# An antibody Fv against the AbiEii toxin

The binder covers a surface of helices and a connecting loop, where charged and hydrophobic side chains lie close together. The target is an archaeal nucleotidyl transferase, the AbiEii toxin of a type IV toxin-antitoxin system, and the sequence may be just one domain of it. All structures and binding outcomes here are computed, not measured.

Target: MEREELLAEKVRAVLTRNRARDVYDLWFLLKKGTKFDFDLVNEKLKYYTRVFEKEVFMERIKRTGEYWESELKPLVIGRLPRFELVYNDVKAVLKDLI

Starting Fv: VH: EVQLLESGGGLEQPGGSLRLSCVVSGFNIRRAYINWVRQAPGKGLEWVAIIFGSRPTTYHADSVKGRFTISRDDSKNTLFLQMNNLRAEDTAVYYCTTYVSGRSSNGVHFWGQGTLVTVSS VL: DIVMTQSPLSLPVSPGEPASISCRSTQSLELLDFDFLDWYLQKPGQSPQLLIYLASRRASGVPDRFSGSGSGTYFTLKISRVEAEDFGVYYCVQSRQFTRTFGQGTKLEIK

Co-folded model of the target and the binder:
């Protein structure tokens, strides 16, 4: 599976089910150099008759902060990054998108 | 500074054709959702078409499908609307806009000044 | 298509008075825990400008006398105290789908 397609699927998952694990997986893919592909993301959202909207997406991510540690500490091997770091890393990737 | 400048409107006969242009400055249209929206004289707003992505992806309102085609030239940062088989009900001011829900610092709902298309015999 | 219906279509008001405009949709605009309803103002001779997005959030630079509320299929725009610059046509628009549809408009005019 192409890494860019997996990242696009995680974007859709964040939007549709709002789980901290999906945000962590998204962030991990980005840190490993996976590109945010605008076309692939929008292909994943066609079923919902939506287009990717940065502000809506970042708000969905922000909501996972309150349960970040409780959901992820038992699942993550090694050090869990602080939510604020993850949020800001994702925001920076999208800075030039309209 | 963001600007959207429409041109190409005018008077045409039913069955005729026009090509509208929208020159965009201040952001890259390839990384945005760009729309045509029209407003018949004395009437409300009607969405016409959207274009986005690198392929690109386009959608058109049912009222214009098969007659109008949205397109763009990424190298000139310019949006187009090719309007064929014009009808009297296509008479309107046509706006290009970055209409998306929500707000963002770079892509907040910008609208051009509009260009008038009149279709009459 | 999601049909948007505004009421009233004309609203005469004196400056300094409150105003209230309603908007109803044929389908719920709720998705992803947001209500995808925006409000625009079109002043005479001008292009539309965004006032409210996601039902209740004011766009940048919009005075706090404007407020939006509602959810699901029924939404309200309120102006606590109408100013001279507020006259024009107000539109609600659903943004739940990229094939957006607009209400008919409400003309706010001097009584």
């Amino acid at each position: 599976m192409e890494r860019e397609e997996l990242l696009a699927e995680k974007v859709r998952a964040v939007l549709t089910r709002n789980r901290a694990r999906d945000v962590y997986d998204l962030w991990f893919l980005l840190k490993k150099g996976t590109k945010f592909d605008f076309d692939l993301v929008n292909e994943k959202l066609k079923y919902y008759t939506r287009v990717f909207e940065k502000e809506v997406f970042m708000e969905r991510i922000k909501r996972t902060g309150e349960y970040w540690e409780s959901e992820l500490k038992p699942l993550v091997i090694g050090r869990l990054p602080r939510f604020e770091l993850v949020y800001n890393d994702v925001k920076a990737v999208l800075k030039d998108l309209i | 500074e963001v600007q959207l400048l429409e041109s190409g409107g005018g008077l045409e006969q039913p069955g005729g054709s026009l090509r509208l242009s929208c020159v965009v400055s201040g952001f890259n249209i390839r990384r945005a959702y760009i729309n045509w929206v029209r407003q018949a004289p004395g009437k409300g707003l009607e969405w016409v078409a959207i274009i986005f992505g690198s392929r690109p992806t386009t959608y058109h309102a049912d009222s214009v499908k098969g007659r109008f085609t949205i397109s763009r030239d990424d190298s000139k940062n310019t949006l187009f609307l090719q309007m064929n088989n014009l009808r009297a009900e296509d008479t309107a001011v046509y706006y290009c806009t970055t209409y998306v829900s929500g707000r963002s610092s770079n892509g907040v709902h910008f609208w051009g000044q509009g260009t008038l298309v009149t279709v009459s015999s | 298509d999601i049909v948007m219906t505004q009421s009233p279509l004309s609203l005469p008001v004196s400056p300094g008075e409150p105003a209230s405009i309603s908007c109803r949709s044929t389908q719920s605009l709720e998705l992803l825990d947001f209500d995808f309803l925006d409000w625009y103002l079109q002043k005479p001779g001008q292009s539309p400008q965004l006032l409210i997005y996601l039902a209740s959030r004011r766009a940048s630079g919009v005075p706090d006398r404007f407020s939006g509320s509602g959810s699901g299929t029924y939404f309200t725009l309120k102006i606590s105290r109408v100013e001279a610059e507020d006259f024009g046509v107000y539109y609600c628009v659903q943004s739940r789908q990229f094939t957006r549809t607009f209400g008919q408009g409400t003309k706010l005019e001097i009584k």

Numbering is sequential along each chain. Binder residues are marked heavy-chain or light-chain, and all others belong to the target. Each candidate is made from the current lead and compared with it, beginning with the starting Fv.

## Around the target's loop and flanking helices

For predicted binding, heavy-chain F27S+Y33K+S54V is strongly detrimental. In the lead, heavy-chain Phe27 touches Ile98, and heavy-chain Ser54 hydrogen-bonds to Asp39. Heavy-chain Tyr33 rests against Phe38, Val51 and Phe52 while hydrogen-bonding to Asn42 and the Phe52 backbone. The candidate has no reliable pose, and the loss cannot be assigned to any one substitution.

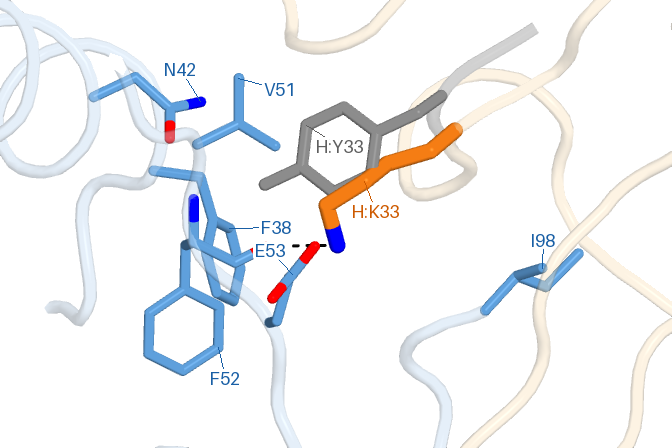
Heavy-chain Y33K near target Phe38, Asn42, Val51 and Phe52, with the old side chain gray, the new one orange and target residues blue. These views use one predicted model apiece and draw its polar contacts as dashes; a bond that most other predictions lack is treated as absent in the text.

Light-chain F98I, in CDR-L3, is a predicted improvement and becomes the current lead. The phenylalanine lies against Thr49, Arg50 and Val51, and the isoleucine keeps Thr49 and Val51. A compact, branched hydrophobe may fit this loop better, although no added contact accounts for the gain.

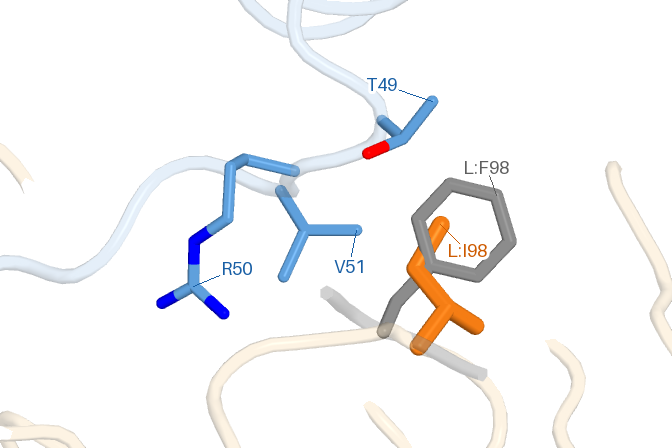
Light-chain F98I beside target Thr49, Arg50 and Val51.

Heavy-chain R31A plus light-chain F34V+F36L greatly weakens modelled binding. In the lead, heavy-chain Arg31 makes a backbone hydrogen bond with Ile98. Light-chain Phe34 covers Val56, Glu59, Arg60 and Arg63, while light-chain Phe36 covers Arg50 and Val56. No dependable pose emerges. Shrinking both rings plausibly leaves Val56 poorly covered, but the three effects are not separated.

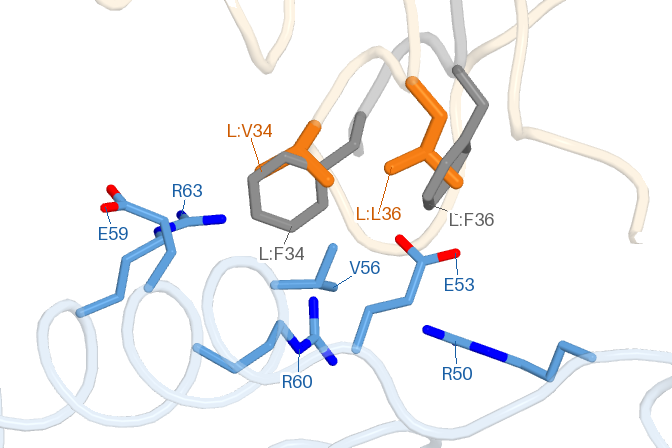
Light-chain F34V+F36L near target Arg50, Val56, Glu59, Arg60 and Arg63.

Heavy-chain G53A is predicted to disfavor complex formation severely. This CDR-H2 glycine only grazes Phe38 and Asp39, yet with alanine the complex cannot be placed with confidence. There may be no room for a methyl group, or the loop may need a backbone conformation that only glycine adopts easily.

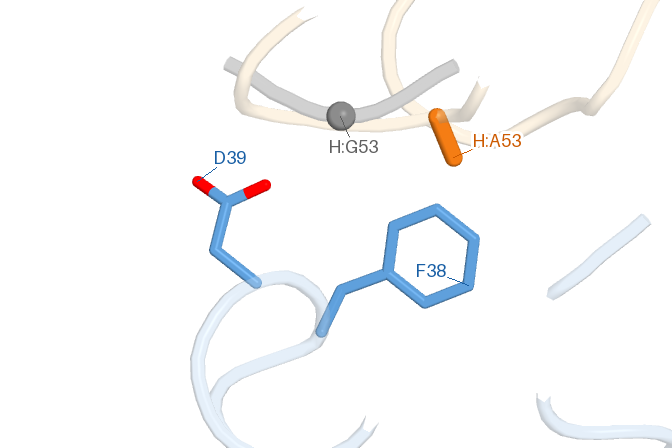
Heavy-chain G53A, laid onto the earlier design's pose, beside target Phe38 and Asp39.

With light-chain F36Y, in CDR-L1, computed binding stays about level. The ring keeps Arg50 but loses Val56. Light-chain Leu32 gains Thr16, while light-chain Asp33 loses its salt bridge to Arg60 and light-chain Arg96 comes close to the like-charged Arg50. The hydroxyl appears tolerated without adding anything, and the lead keeps phenylalanine.

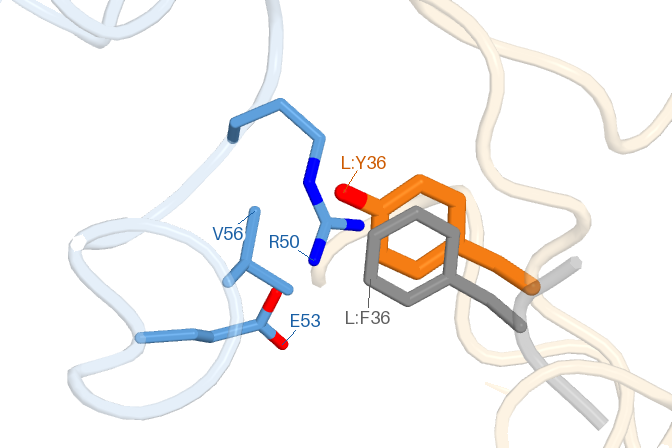
Light-chain F36Y near target Arg50, Glu53 and Val56.

## CDR-H3 and the light-chain contacts

For modelled binding, heavy-chain S54A+S105F+G107P is beneficial, and all three substitutions enter the lead. Heavy-chain Ala54 gives up the serine's side-chain hydrogen bond to Asp39 but keeps the backbone one. The two CDR-H3 positions previously had no steady contact. Now heavy-chain Phe105 lies against Lys54, Met58, Lys91, Leu94 and Lys95, and heavy-chain Pro107 meets Glu55.

Nearby, heavy-chain Ser101 touches Lys54 and hydrogen-bonds to Glu55, and the heavy-chain Gly102 backbone bonds to Lys54. Methionine, leucine and the aliphatic stems of lysines make a plausible bed for a ring, though the gain belongs to the set as a whole.

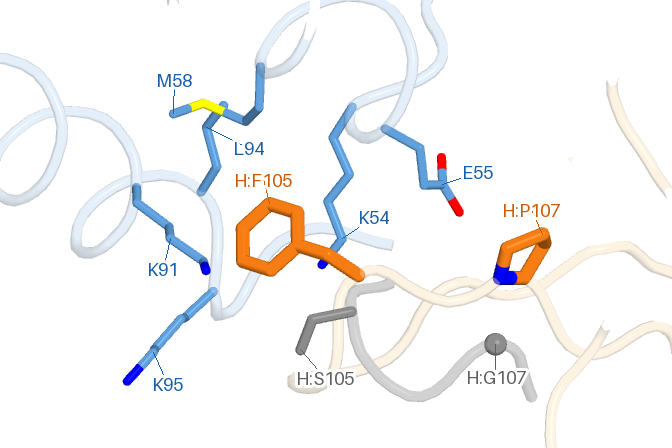
Heavy-chain S105F+G107P with target Lys54, Glu55, Met58, Lys91, Leu94 and Lys95.

Light-chain I98N is a large predicted regression from the current lead. Here the isoleucine touches Thr49, Arg50 and Val51, whereas asparagine holds only Thr49. Since phenylalanine and isoleucine both reach Val51 and both fare better, the site seems to need nonpolar cover.

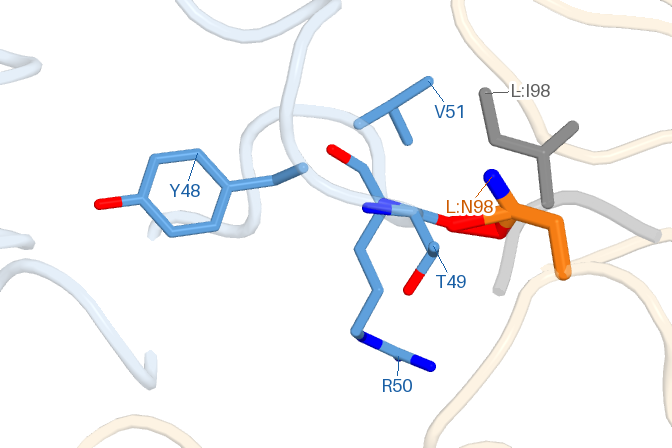
Light-chain I98N near target Tyr48, Thr49, Arg50 and Val51.

Heavy-chain S101K+F105I plus light-chain L31N weakens predicted binding. Heavy-chain Lys101 trades the serine's Lys54 and Glu55 contacts for Ile98, and heavy-chain Ile105 retains only Met58 and Lys91. Light-chain Asn31 keeps the leucine's contact with Arg50 and adds a hydrogen bond to the Tyr48 backbone. Heavy-chain Arg103 also loses Lys95 and its salt bridge to Asp96. A looser CDR-H3 is a reasonable explanation, but no substitution is isolated.

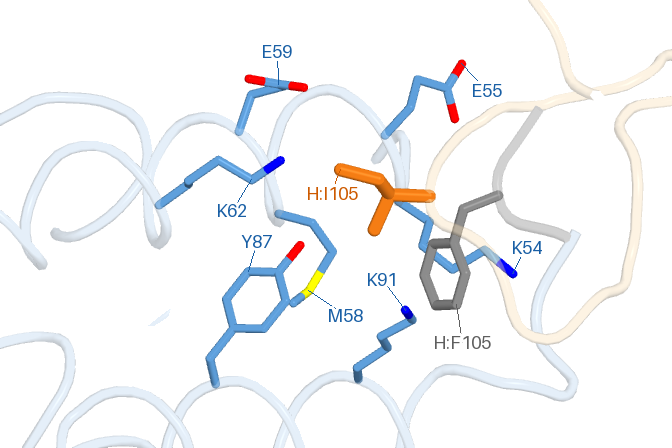
Heavy-chain F105I near target Lys54, Met58 and Lys91.

Light-chain D33G likely disfavors complex formation in the model. This CDR-L1 aspartate forms salt bridges with Arg60 and Arg63, while glycine offers only a backbone hydrogen bond to Arg63. The neighboring arginines appear to want a negative partner.

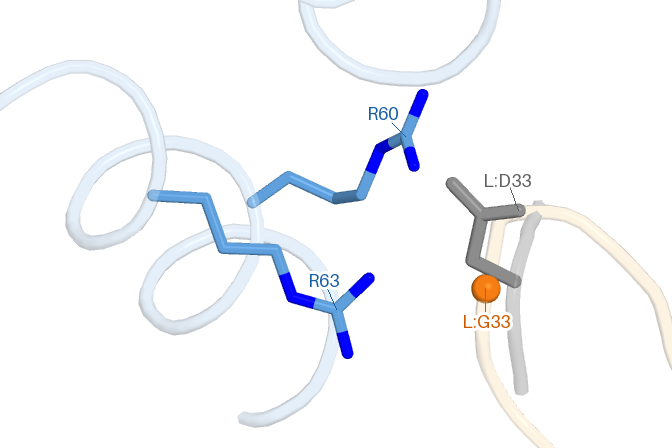
Light-chain D33G beside target Arg60 and Arg63.

If heavy-chain P107G restores the original glycine, predicted binding goes down. The proline's contact with Glu55 disappears. Heavy-chain Ser101 also lets go of Lys54 and Glu55, and heavy-chain Arg103 of Lys95. This reversal shows that proline contributes in the lead, probably by stiffening CDR-H3 so that its neighbors stay in place.

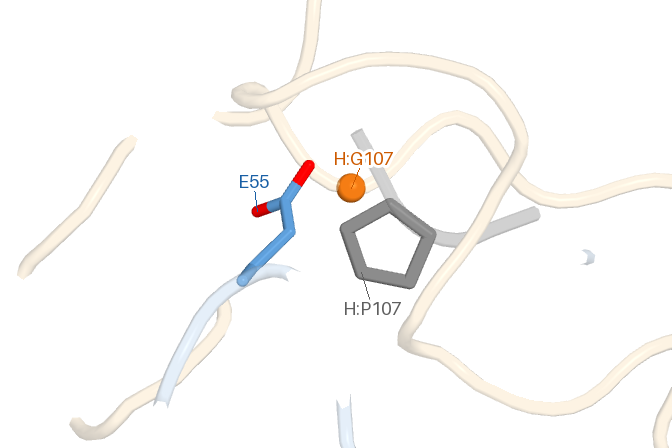
Heavy-chain P107G beside target Glu55.

## Aromatic and leucine positions in the CDR1 and CDR2 loops

For computed binding, heavy-chain F52Y is detrimental. Both rings sit against Asn42 and Val51, so the contacts do not explain the drop. The hydroxyl gains no hydrogen bond to the target and may be costly to shield from water.

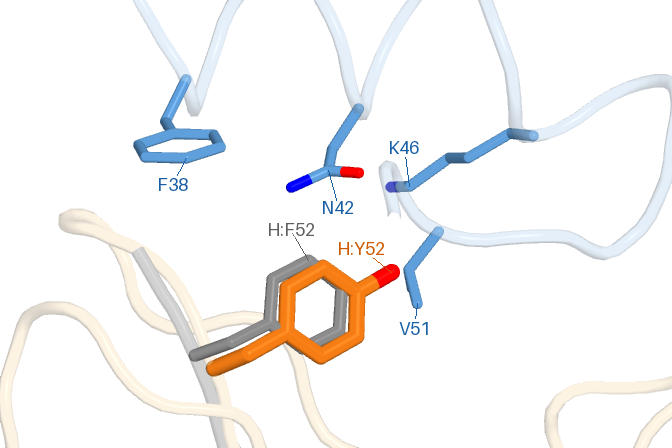
Heavy-chain F52Y near target Phe38, Asn42, Lys46 and Val51.

Light-chain L32Q brings essentially no predicted change, and the lead keeps leucine. That CDR-L1 leucine touches Leu15 and Thr16. Glutamine drops Leu15, lies along Thr16, Arg17 and Arg60, and hydrogen-bonds to the Thr16 backbone. The backbone bond to Arg60 persists, but light-chain Asp33 loses its salt bridge to that arginine. Gains and losses seem to cancel.

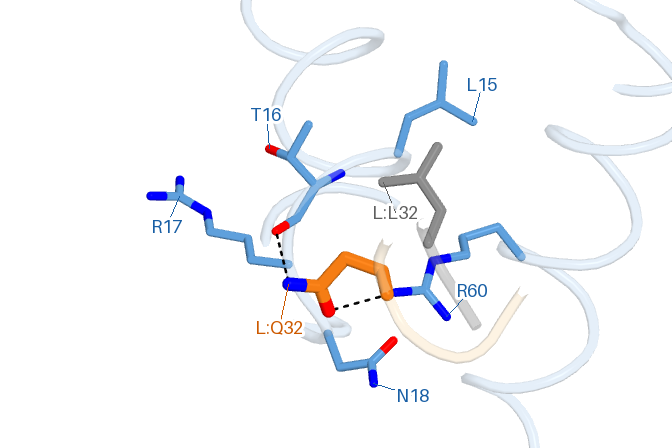
Light-chain L32Q near target Leu15, Thr16, Arg17 and Arg60.

Light-chain L32F strengthens modelled binding and is carried forward. Phenylalanine keeps Leu15, Thr16 and the backbone bond to Arg60, and also reaches Tyr48. Light-chain Leu31 now touches Tyr48 too, and light-chain Arg96 hydrogen-bonds to that tyrosine's backbone. The ring probably helps by extending the nonpolar contact while retaining Leu15, which glutamine gives up.

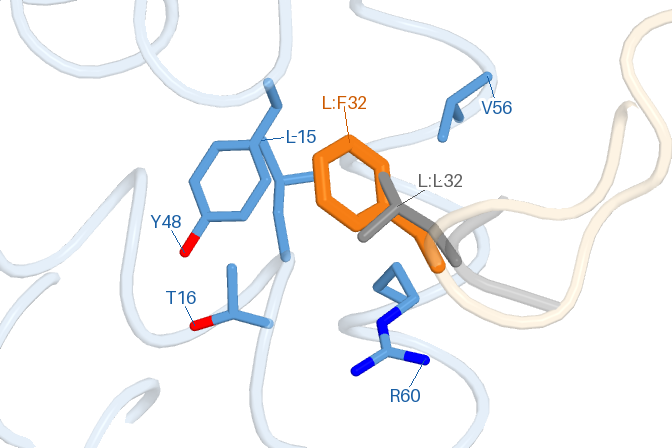
Light-chain L32F near target Leu15, Thr16, Tyr48 and Arg60.

Light-chain F34Y is expected to disfavor complex formation. Tyrosine keeps Val56, Arg60 and Arg63 and adds a hydrogen bond to Arg63, but loses Glu59. Across the interface, heavy-chain Gly102 loses its bond to Lys54, heavy-chain Arg103 its bridge to Asp96, and heavy-chain Phe105 its contact with Leu94. Accommodating the hydroxyl may shift the Fv, at a cost that new heavy-chain contacts with Ile98 do not repay.

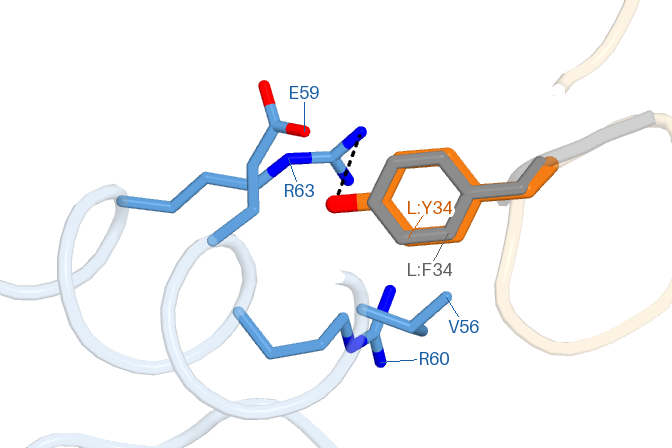
Light-chain F34Y near target Val56, Glu59, Arg60 and Arg63.

With light-chain L31Q, predicted binding stays put, and the lead is unchanged. Leucine leans on Tyr48 and Arg50. Glutamine keeps Arg50 and exchanges the Tyr48 packing for a hydrogen bond to its backbone, while light-chain Phe32 gains Arg50. This position seems to accept either kind of contact.

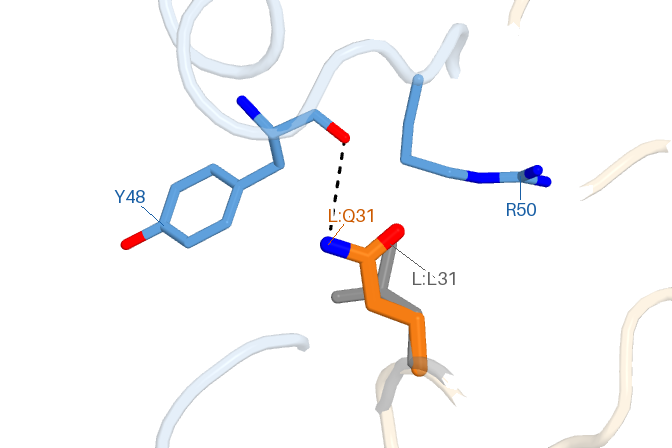
Light-chain L31Q beside target Tyr48 and Arg50.

For predicted binding, heavy-chain Y33F is highly detrimental. The CDR-H1 ring still meets Phe38, Val51 and Phe52, but the hydrogen bonds to Asn42 and the Phe52 backbone vanish, along with an Ile98 contact. CDR-H3 also loses interactions with Lys54, Lys95 and Asp96. Only a hydroxyl is removed, which suggests that its bonds anchor the heavy chain.

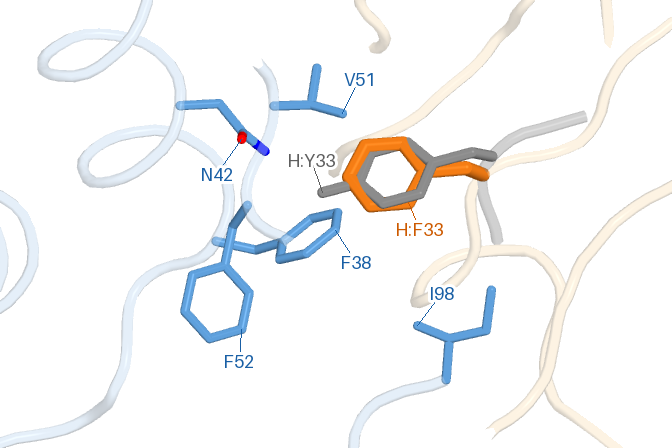
Heavy-chain Y33F near target Phe38, Asn42, Val51, Phe52 and Ile98.

Light-chain L54H, in CDR-L2, is a computed improvement and becomes the current lead. Leucine rests on Val56, whereas histidine only brushes Glu53, Glu55 and Val56. Light-chain Phe34 loses Arg63, and light-chain Arg57 loses both its salt bridge to Glu59 and its unfavorable proximity to Arg63. The contacts do not clearly explain the gain, though a polar ring may suit the nearby glutamates.

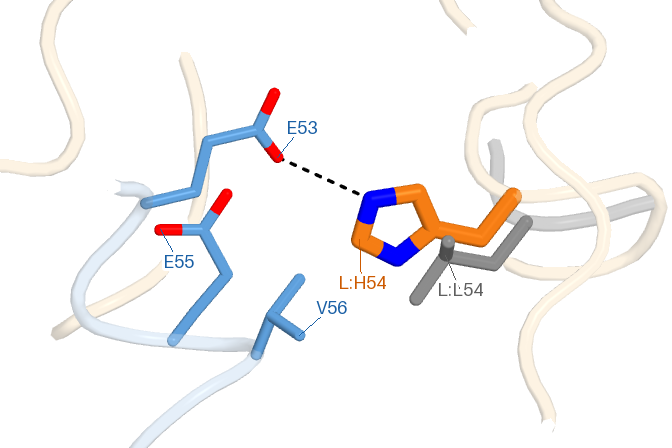
Light-chain L54H near target Glu53, Glu55 and Val56.

Heavy-chain R55F weakens predicted binding. The CDR-H2 arginine lies along Asp39 and forms a salt bridge with Glu43, while phenylalanine keeps only Asp39. This acidic stretch of helix appears to prefer a positive charge to a nonpolar ring.

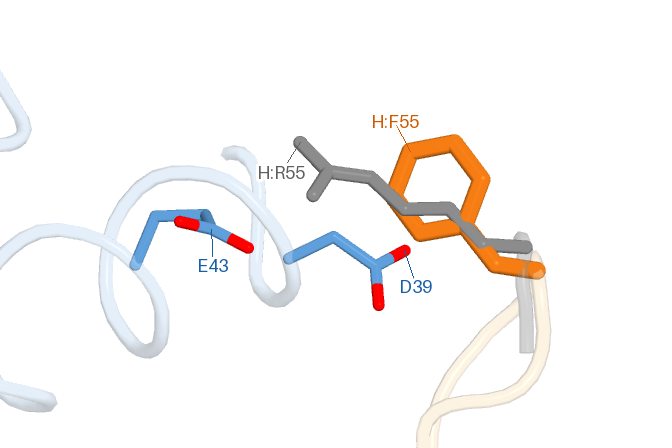
Heavy-chain R55F beside target Asp39 and Glu43.

## What the target wants from a binder

The best design carries heavy-chain S54A+S105F+G107P and light-chain L32F+L54H+F98I. Its predicted binding is far better than that of the starting Fv, and its interface is modelled with confidence.

Final Fv: VH: EVQLLESGGGLEQPGGSLRLSCVVSGFNIRRAYINWVRQAPGKGLEWVAIIFGARPTTYHADSVKGRFTISRDDSKNTLFLQMNNLRAEDTAVYYCTTYVSGRSFNPVHFWGQGTLVTVSS VL: DIVMTQSPLSLPVSPGEPASISCRSTQSLELFDFDFLDWYLQKPGQSPQLLIYHASRRASGVPDRFSGSGSGTYFTLKISRVEAEDFGVYYCVQSRQITRTFGQGTKLEIK

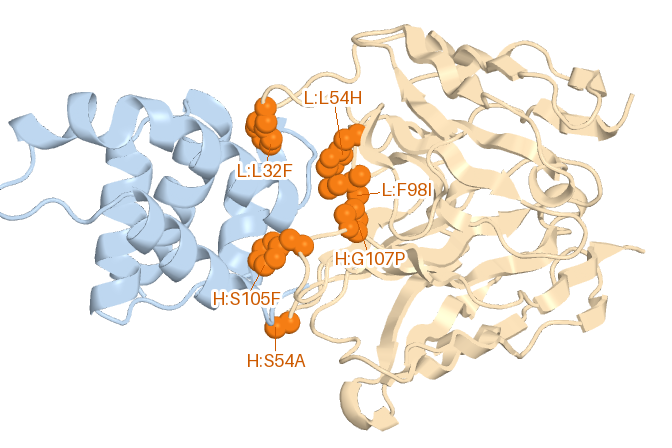
The whole final complex, with the target pale blue, the binder pale orange and side chains that differ from the start as orange spheres.

On the heavy chain, the predictions favor a tyrosine at position 33 that both covers Phe38, Val51 and Phe52 and hydrogen-bonds to Asn42 and the Phe52 backbone. Heavy-chain CDR-H2 does best with phenylalanine at 52, glycine at 53 and arginine at 55, facing Glu43. In CDR-H3, they favor proline at 107. It accompanies heavy-chain Ser101 at Glu55 and heavy-chain Phe105 on the Met58 and Leu94 patch, neither of which is tested alone.

On the light chain, they favor phenylalanine at 32 between Leu15 and Tyr48, aspartate at 33 opposite Arg60 and Arg63, and phenylalanine at 34 over Val56. They also favor histidine at light-chain 54 and isoleucine at light-chain 98, against Val51. Light-chain position 31 tolerates glutamine, and light-chain 36 tolerates tyrosine.

The predictions argue against removing the heavy-chain Tyr33 hydroxyl, enlarging heavy-chain Gly53 or putting a polar amide at light-chain 98, each of which carries a large penalty. Lesser penalties follow from removing the charge at heavy-chain 55 or light-chain 33, returning heavy-chain 107 to glycine, or adding a hydroxyl to heavy-chain Phe52 or light-chain Phe34.